The starting design is a helical miniprotein that lays its long first helix against its target, a DUF3606 domain-containing protein from Flavobacteriales. Every structure and every judgement about binding here is a computational prediction, not a measurement.

Target sequence: MSKETKKRNKYNEDILEAVSIRYGVTVDYVRKCLRDVRVGIVPDQIKKEYNQGAKALETVVEKTVQNFINK

Starting binder sequence: QKKKKKKKKKKKLKKNKKKLIIYRVLKKVYSALIRFEIIKEVLSKKEAKKRFKRRYSKILSEYKELKEEFGFENNPEFKEFDEKIADTDKFLDS

Structure prediction before any mutation:
Amino acid sequence: MSKETKKRNKYNEDILEAVSIRYGVTVDYVRKCLRDVRVGIVPDQIKKEYNQGAKALETVVEKTVQNFINK
Amino acid sequence: QKKKKKKKKKKKLKKNKKKLIIYRVLKKVYSALIRFEIIKEVLSKKEAKKRFKRRYSKILSEYKELKEEFGFENNPEFKEFDEKIADTDKFLDS
């Protein structure tokens, strides 16, 4: 990650909170994992779960909008 | 011919704006539903209701307004969203 990752609303707040609840950590800790400030096996699992959720969200929403507009 | 071309551009811009509005609302709805699924799995029913109730009410209102504005009530492309919302409502009322 580079300096450019420090933009407002970069991370999806709902997915951040969901992952924080699952791992019993703060939302801020999840953000630190995503920025590589926290490293290791558990931070890697946190990053993987966040990224999978964010990708699933993008895929479903993009597909739904595209299918609706094309009708 | 310039007037017709300008009107075509304006129509295309309105369609793209409609697409962006729908995208933005659906993104909010689906991200809240992802959060809800995880919250239900990890937390007690009472805690899950407490954390989710206020945010869900606002998001449901936005989704309802979107459906009315763009006329996709009972549209099969949105079936997944409608089913997850119905399941969520059932959970929150139970």

The binder's first helix meets two regions of the target. Its stretch from Lys15 to Ile34 follows a largely nonpolar stripe between target Leu57 and Ile69, while its far end covers target Asp14 to Arg22, where charged and nonpolar residues mix. The binder's second helix contributes Arg55, and a loop and the start of the third helix flank the stripe. Each step mutates the running best, initially this design, and is compared with it.

The first step, Y23N+Y30L, replaces two tyrosines on the binder's first helix: Tyr23 rests on target Val61 and Val65, and Tyr30 on target Leu57 and Val60. The pair makes the binder bind worse in the prediction. No reliable pose emerges. Removing two rings probably leaves the stripe poorly covered, though neither mutation can be blamed individually.

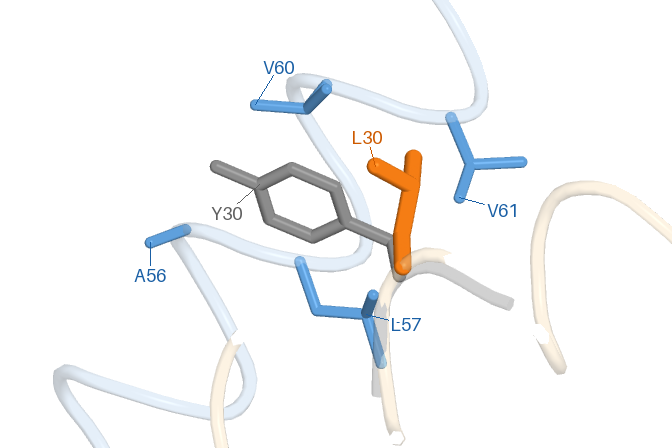
Y30L beside target Leu57, Val60 and Val61, with the old side chain in gray, the new one in orange and target residues in blue. Throughout, dashed lines are the polar contacts of just the one model drawn; the text counts only contacts that most of the models share.

Consider next F81W, on the third helix, where Phe81 lies against target Val60 and Thr64. It tends to leave predicted binding alone. Tryptophan keeps both contacts, reaches target Val61 and hydrogen-bonds to Thr64. The site appears to have room for a larger ring, but the added contacts bring no clear benefit, and phenylalanine stays.

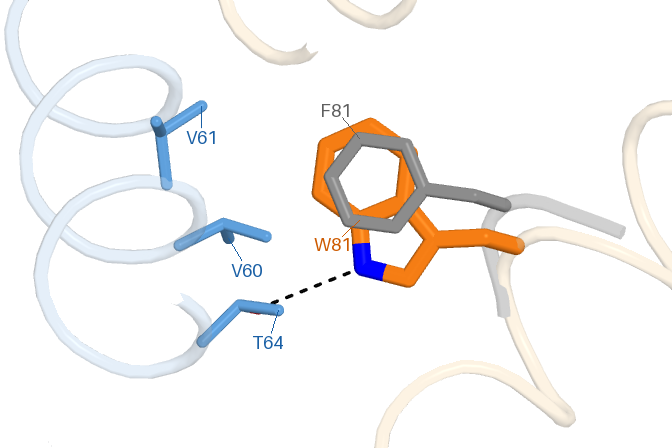
F81W with target Val60, Val61 and Thr64.

Y30V changes only the tyrosine that covers target Leu57 and Val60. Modelled in complex with the target, this variant is seemingly a weaker binder. Valine touches Leu57 and Val61 but not Val60, and binder Arg35 loses its salt bridge to target Asp14. A short, branched side chain presumably buries less of the stripe than the ring does, and valine also suits a helix less well.

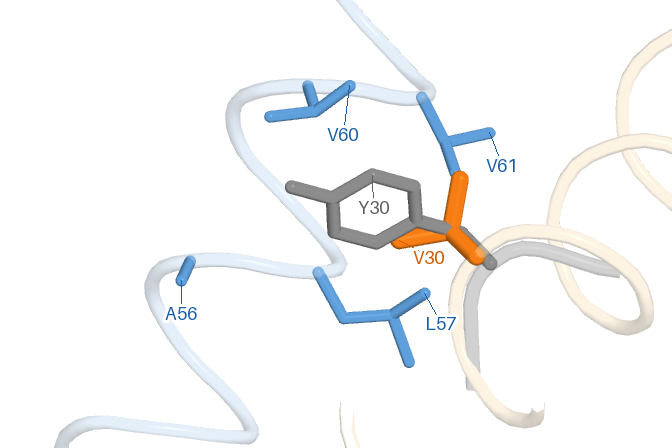
Y30V with target Ala56, Leu57, Val60 and Val61.

Y23I+I34T+F72W alters the binder's contacts with target Val61 and Val65 (from Tyr23), Leu57 (from Ile34) and Phe68 (from Phe72, in the loop). With all three in place, predicted binding falls sharply. The complex cannot be modelled with confidence. Lost nonpolar cover on the helix or crowding in the loop could be responsible, and this step does not separate them.

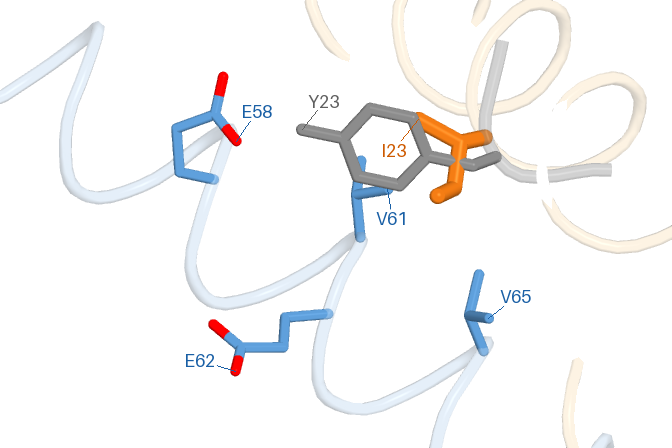
Y23I with target Glu58, Val61, Glu62 and Val65.

K27R exchanges a first-helix lysine, which leans on target Leu57, for another long cation. Relative to the running best, it is likely neutral for binding. Arginine forms a salt bridge with target Glu58 and shifts its packing to Val61. An exposed ion pair may repay little more than the cost of displacing water, and the mutation is not retained at this step.

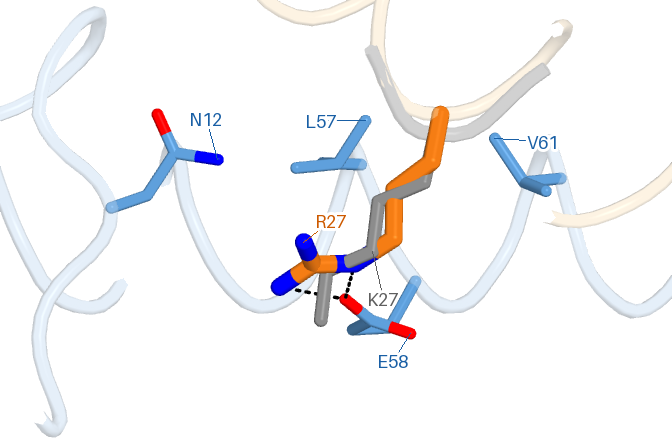
K27R with target Leu57, Glu58 and Val61.

R55M removes the charge from a second-helix residue that pairs with target Asp14. Binding holds steady, according to the model. Methionine only grazes Asp14, so this salt bridge seems dispensable, perhaps because binder Ser31 and Arg35 already engage the same aspartate. The running best keeps its arginine.

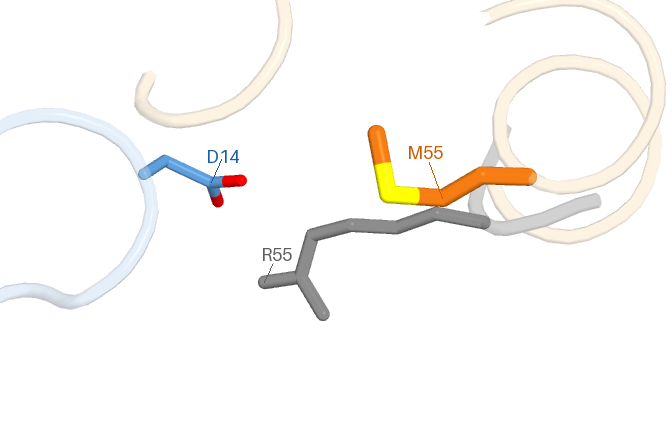
R55M with target Asp14.

I22T puts a smaller, more polar residue where the binder's first helix touches target Phe68. The binder is predicted to bind no differently, and the mutation is set aside. Threonine settles against target Val65 instead. Binder Phe72 and Phe78 also cover Phe68, which may explain the tolerance.

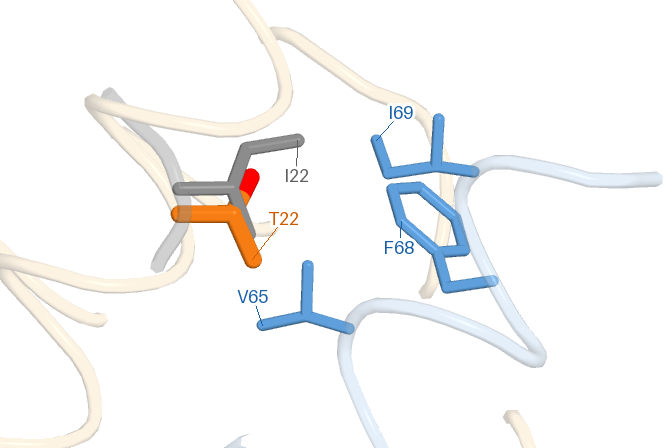
I22T with target Val65, Phe68 and Ile69.

Now consider I34R+F78W. Binder Ile34 sits on target Leu57, and Phe78, in the loop, on target Thr64 and Phe68. The combination tends to worsen predicted binding. It yields no dependable pose. A charge beside a leucine and a bulkier ring in the loop are both plausible causes.

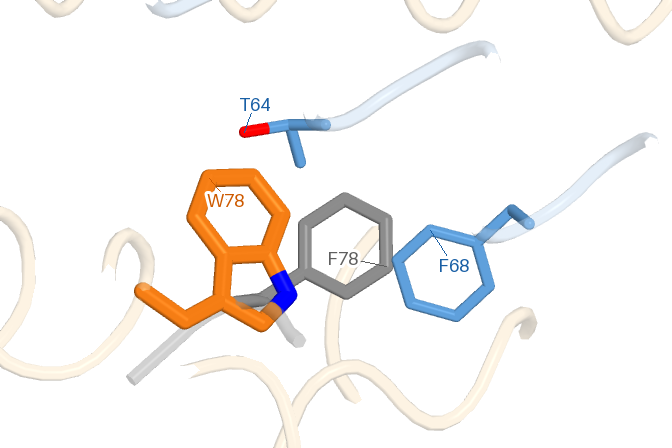
F78W with target Thr64 and Phe68.

K19A+E77D shortens two binder side chains near the end of the stripe: Lys19, which lies across target Val65 and Ile69, and Glu77, which touches target Asn67. The modelled variant is seemingly a stronger binder and becomes the running best. Ala19 keeps the contact with Ile69, while Asp77 forms a salt bridge with target Lys71. Alanine favors a helix and removes a charge from beside nonpolar residues, and aspartate may place its carboxylate better. Either could account for the gain.

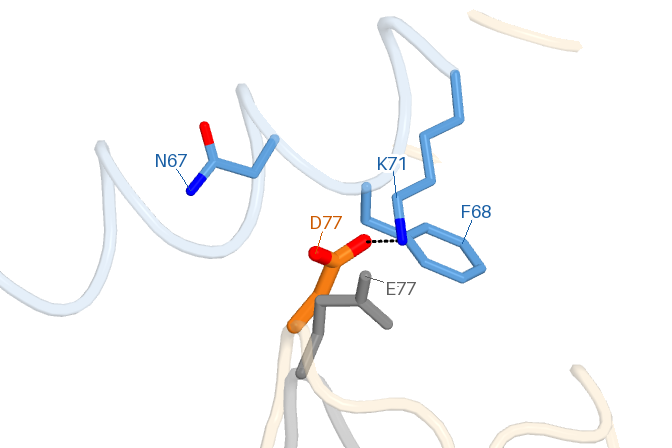
E77D with target Asn67, Phe68 and Lys71.

F78H places a smaller, polar ring at the loop position that meets target Thr64 and Phe68. With histidine there, computed binding falls. It scarcely reaches Thr64 and leaves Phe68. Nearby, binder Asp77 loses its salt bridge to target Lys71, and binder Phe81 loses target Thr64. Phenylalanine probably helps seat this whole segment.

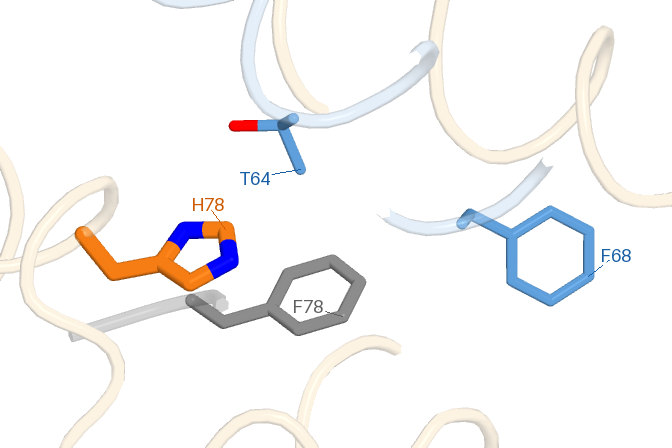
F78H with target Thr64 and Phe68.

K18M+K27R changes two first-helix lysines, of which Lys18 only brushes target Phe68 and Lys27 rests on target Leu57. The pair is likely neutral for binding and is not adopted. Met18 packs against target Ile69, and Arg27 again pairs with target Glu58, but binder Arg35 loses its bridge to target Asp14. Gains and losses may simply cancel.

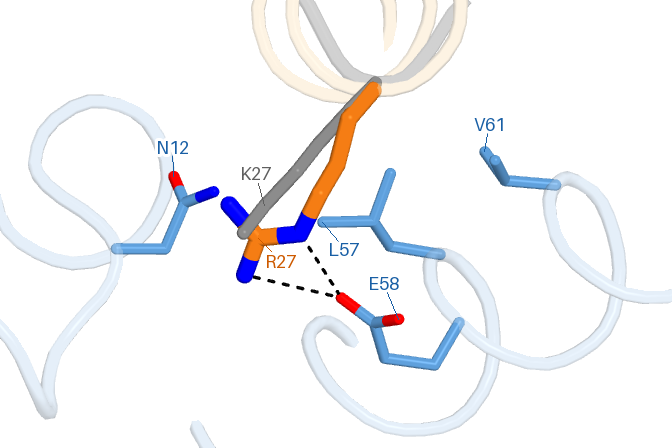
K27R with target Leu57, Glu58 and Val61.

Y30L+R35L touches both regions. Binder Tyr30 covers target Leu57 and Val60, while Arg35 lies on target Ala18 and forms salt bridges with Asp14 and Glu17. In the model, binding drops steeply. No trustworthy pose remains. Leucine cannot balance the two acids and offers less surface than tyrosine, so both regions may be weakened at once.

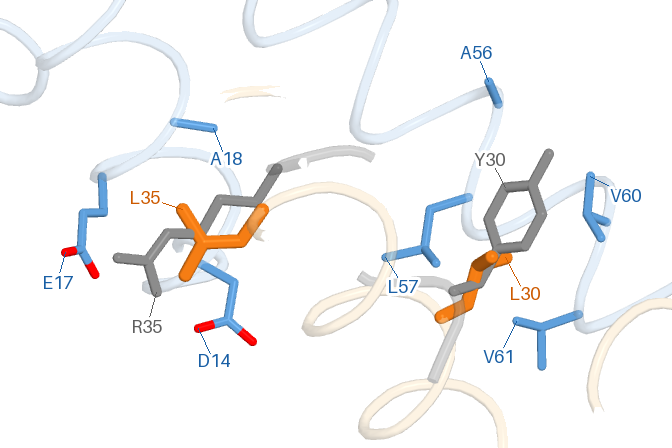
R35L and Y30L with target Asp14, Glu17, Ala18, Leu57 and Val60.

Y23R+K27R+F81Y changes three binder residues along the stripe. Tyr23 contacts target Val61 and Val65, Lys27 contacts Leu57, and Phe81 now contacts Val60, Val61 and Thr64. Together the mutations make the binder bind better in the prediction, and all three are carried forward. Arg23 stays on Val65 while pairing with target Glu62, and Arg27 pairs with target Glu58. Tyr81 packs on Val60 and Thr64 and hydrogen-bonds to both, in the case of Val60 through the backbone.

Each new residue plausibly suits the border of a nonpolar patch, offering a carbon-rich body and a polar tip. K27R alone was predicted to be neutral, so the gain probably depends on the other mutations or on the combination.

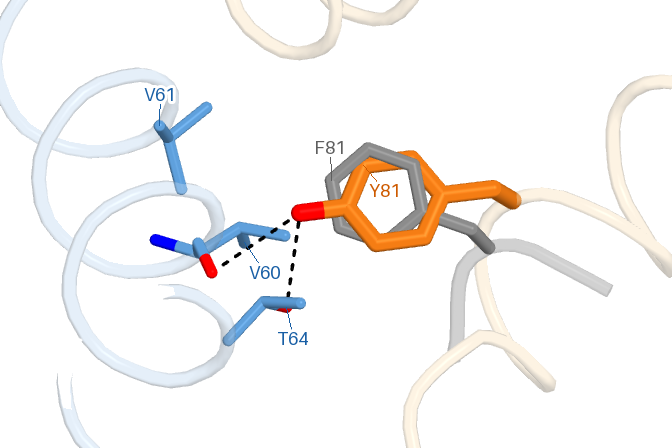
F81Y with target Val60, Val61 and Thr64.

Consider L26Q+D77Q+E80V. Binder Leu26 sits mid-stripe on target Val61 and Thr64, Asp77 touches target Asn67 and pairs with Lys71, and Glu80 lies against target Val60. This set tends to worsen predicted binding greatly. Gln26 keeps both contacts and even hydrogen-bonds to Thr64, but Gln77 moves to Val60, giving up the salt bridge, and Val80 makes no lasting contact. Burying an amide and losing the ion pair are both likely costs, although their shares are unknown.

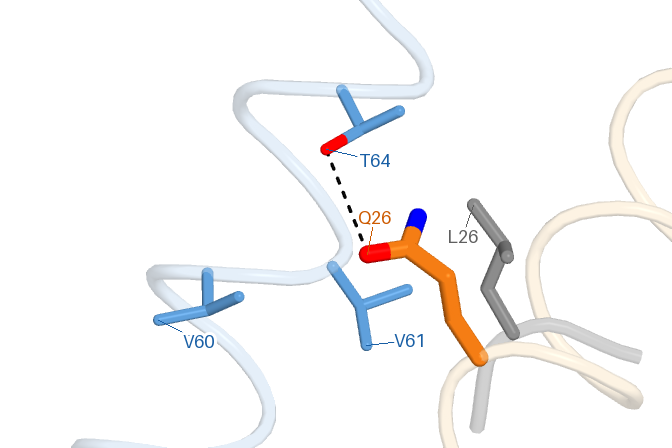
L26Q with target Val60, Val61 and Thr64.

A48L enlarges a second-helix residue that has no consistent contact with the target. The modelled variant is seemingly a stronger binder and becomes the running best. Leucine makes no steady contact either, but the first helix adjusts: binder Ile34 gains target Ile15 and Gly53, and binder Ser31 trades its hydrogen bond to target Asp14 for one to Asn12. The contacts do not directly explain the gain, which may come from firmer packing within the binder.

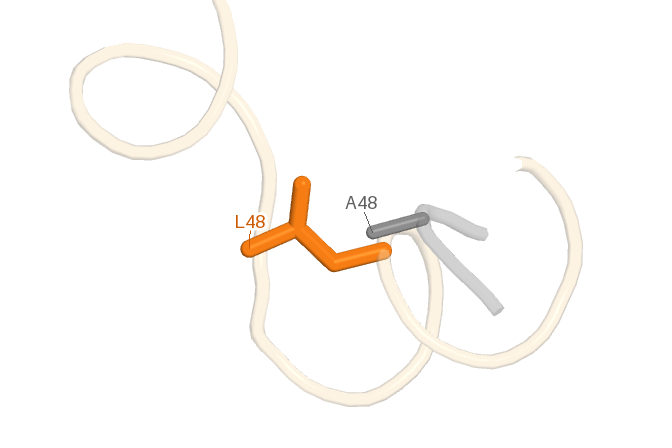
A48L, with no target residue near enough to be drawn.

Y30L+I34F exchanges a ring for an aliphatic side chain at binder position 30, over target Leu57 and Val60, and does the reverse at position 34, against target Ile15, Gly53 and Leu57. With both in place, predicted binding falls a long way. Leu30 keeps both partners, but Phe34 loses Leu57, and distant binder Lys15 loses hydrogen bonds to the target backbone. A poor fit here may displace the whole helix. Every variant containing Y30L fares worse in the models, although that mutation is never tested alone.

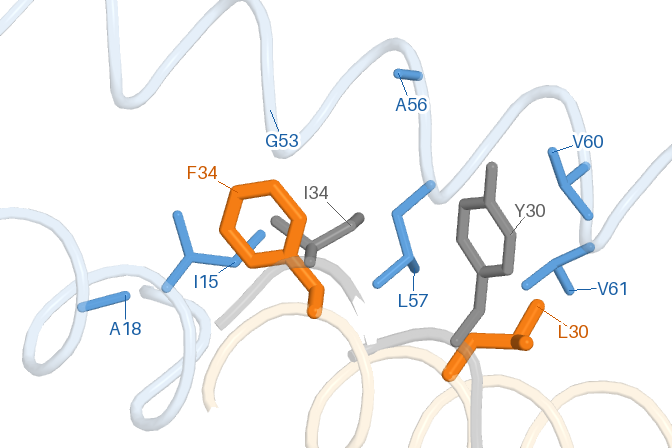
Y30L and I34F with target Ile15, Gly53, Leu57 and Val60.

The best design overall carries K19A+Y23R+K27R+A48L+E77D+F81Y. It is predicted to bind far better than the starting design, and its interface is modelled with confidence.

Final binder sequence: QKKKKKKKKKKKLKKNKKALIIRRVLRKVYSALIRFEIIKEVLSKKELKKRFKRRYSKILSEYKELKEEFGFENNPDFKEYDEKIADTDKFLDS

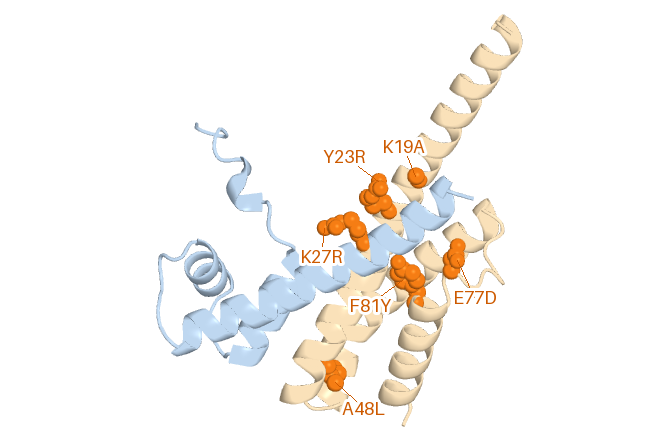
The whole final complex, with the target in pale blue, the binder in pale orange and the side chains that differ from the start as orange spheres.

For this target, the predictions favor nonpolar cover of the stripe from Leu57 to Ile69. The clearest evidence is for binder Tyr30 and Phe78, each of which does better than a smaller replacement tested alone. Leu26 and Ile34 also appear worth keeping, though they were changed only alongside other residues. At the margins, the favored combination sets binder Arg23 and Arg27 against target Glu62 and Glu58, Asp77 against Lys71, and Tyr81 against Val60 and Thr64, with a small Ala19 beside Ile69 and Leu48 away from the interface. In the other region, it retains binder Arg35 by target Asp14 and Glu17, with Ile38, Ile39 and Val42 over the patch from Ala18 to Arg22.

Binder positions 22 and 55 tolerate the substitutions tried. The models argue against shrinking the ring at 30, making 78 polar and, less certainly, putting polar residues at 26 or 34, adding bulk at 34, or removing the charges at 35 and 77. An extra hydrogen bond or salt bridge does not by itself ensure better predicted binding.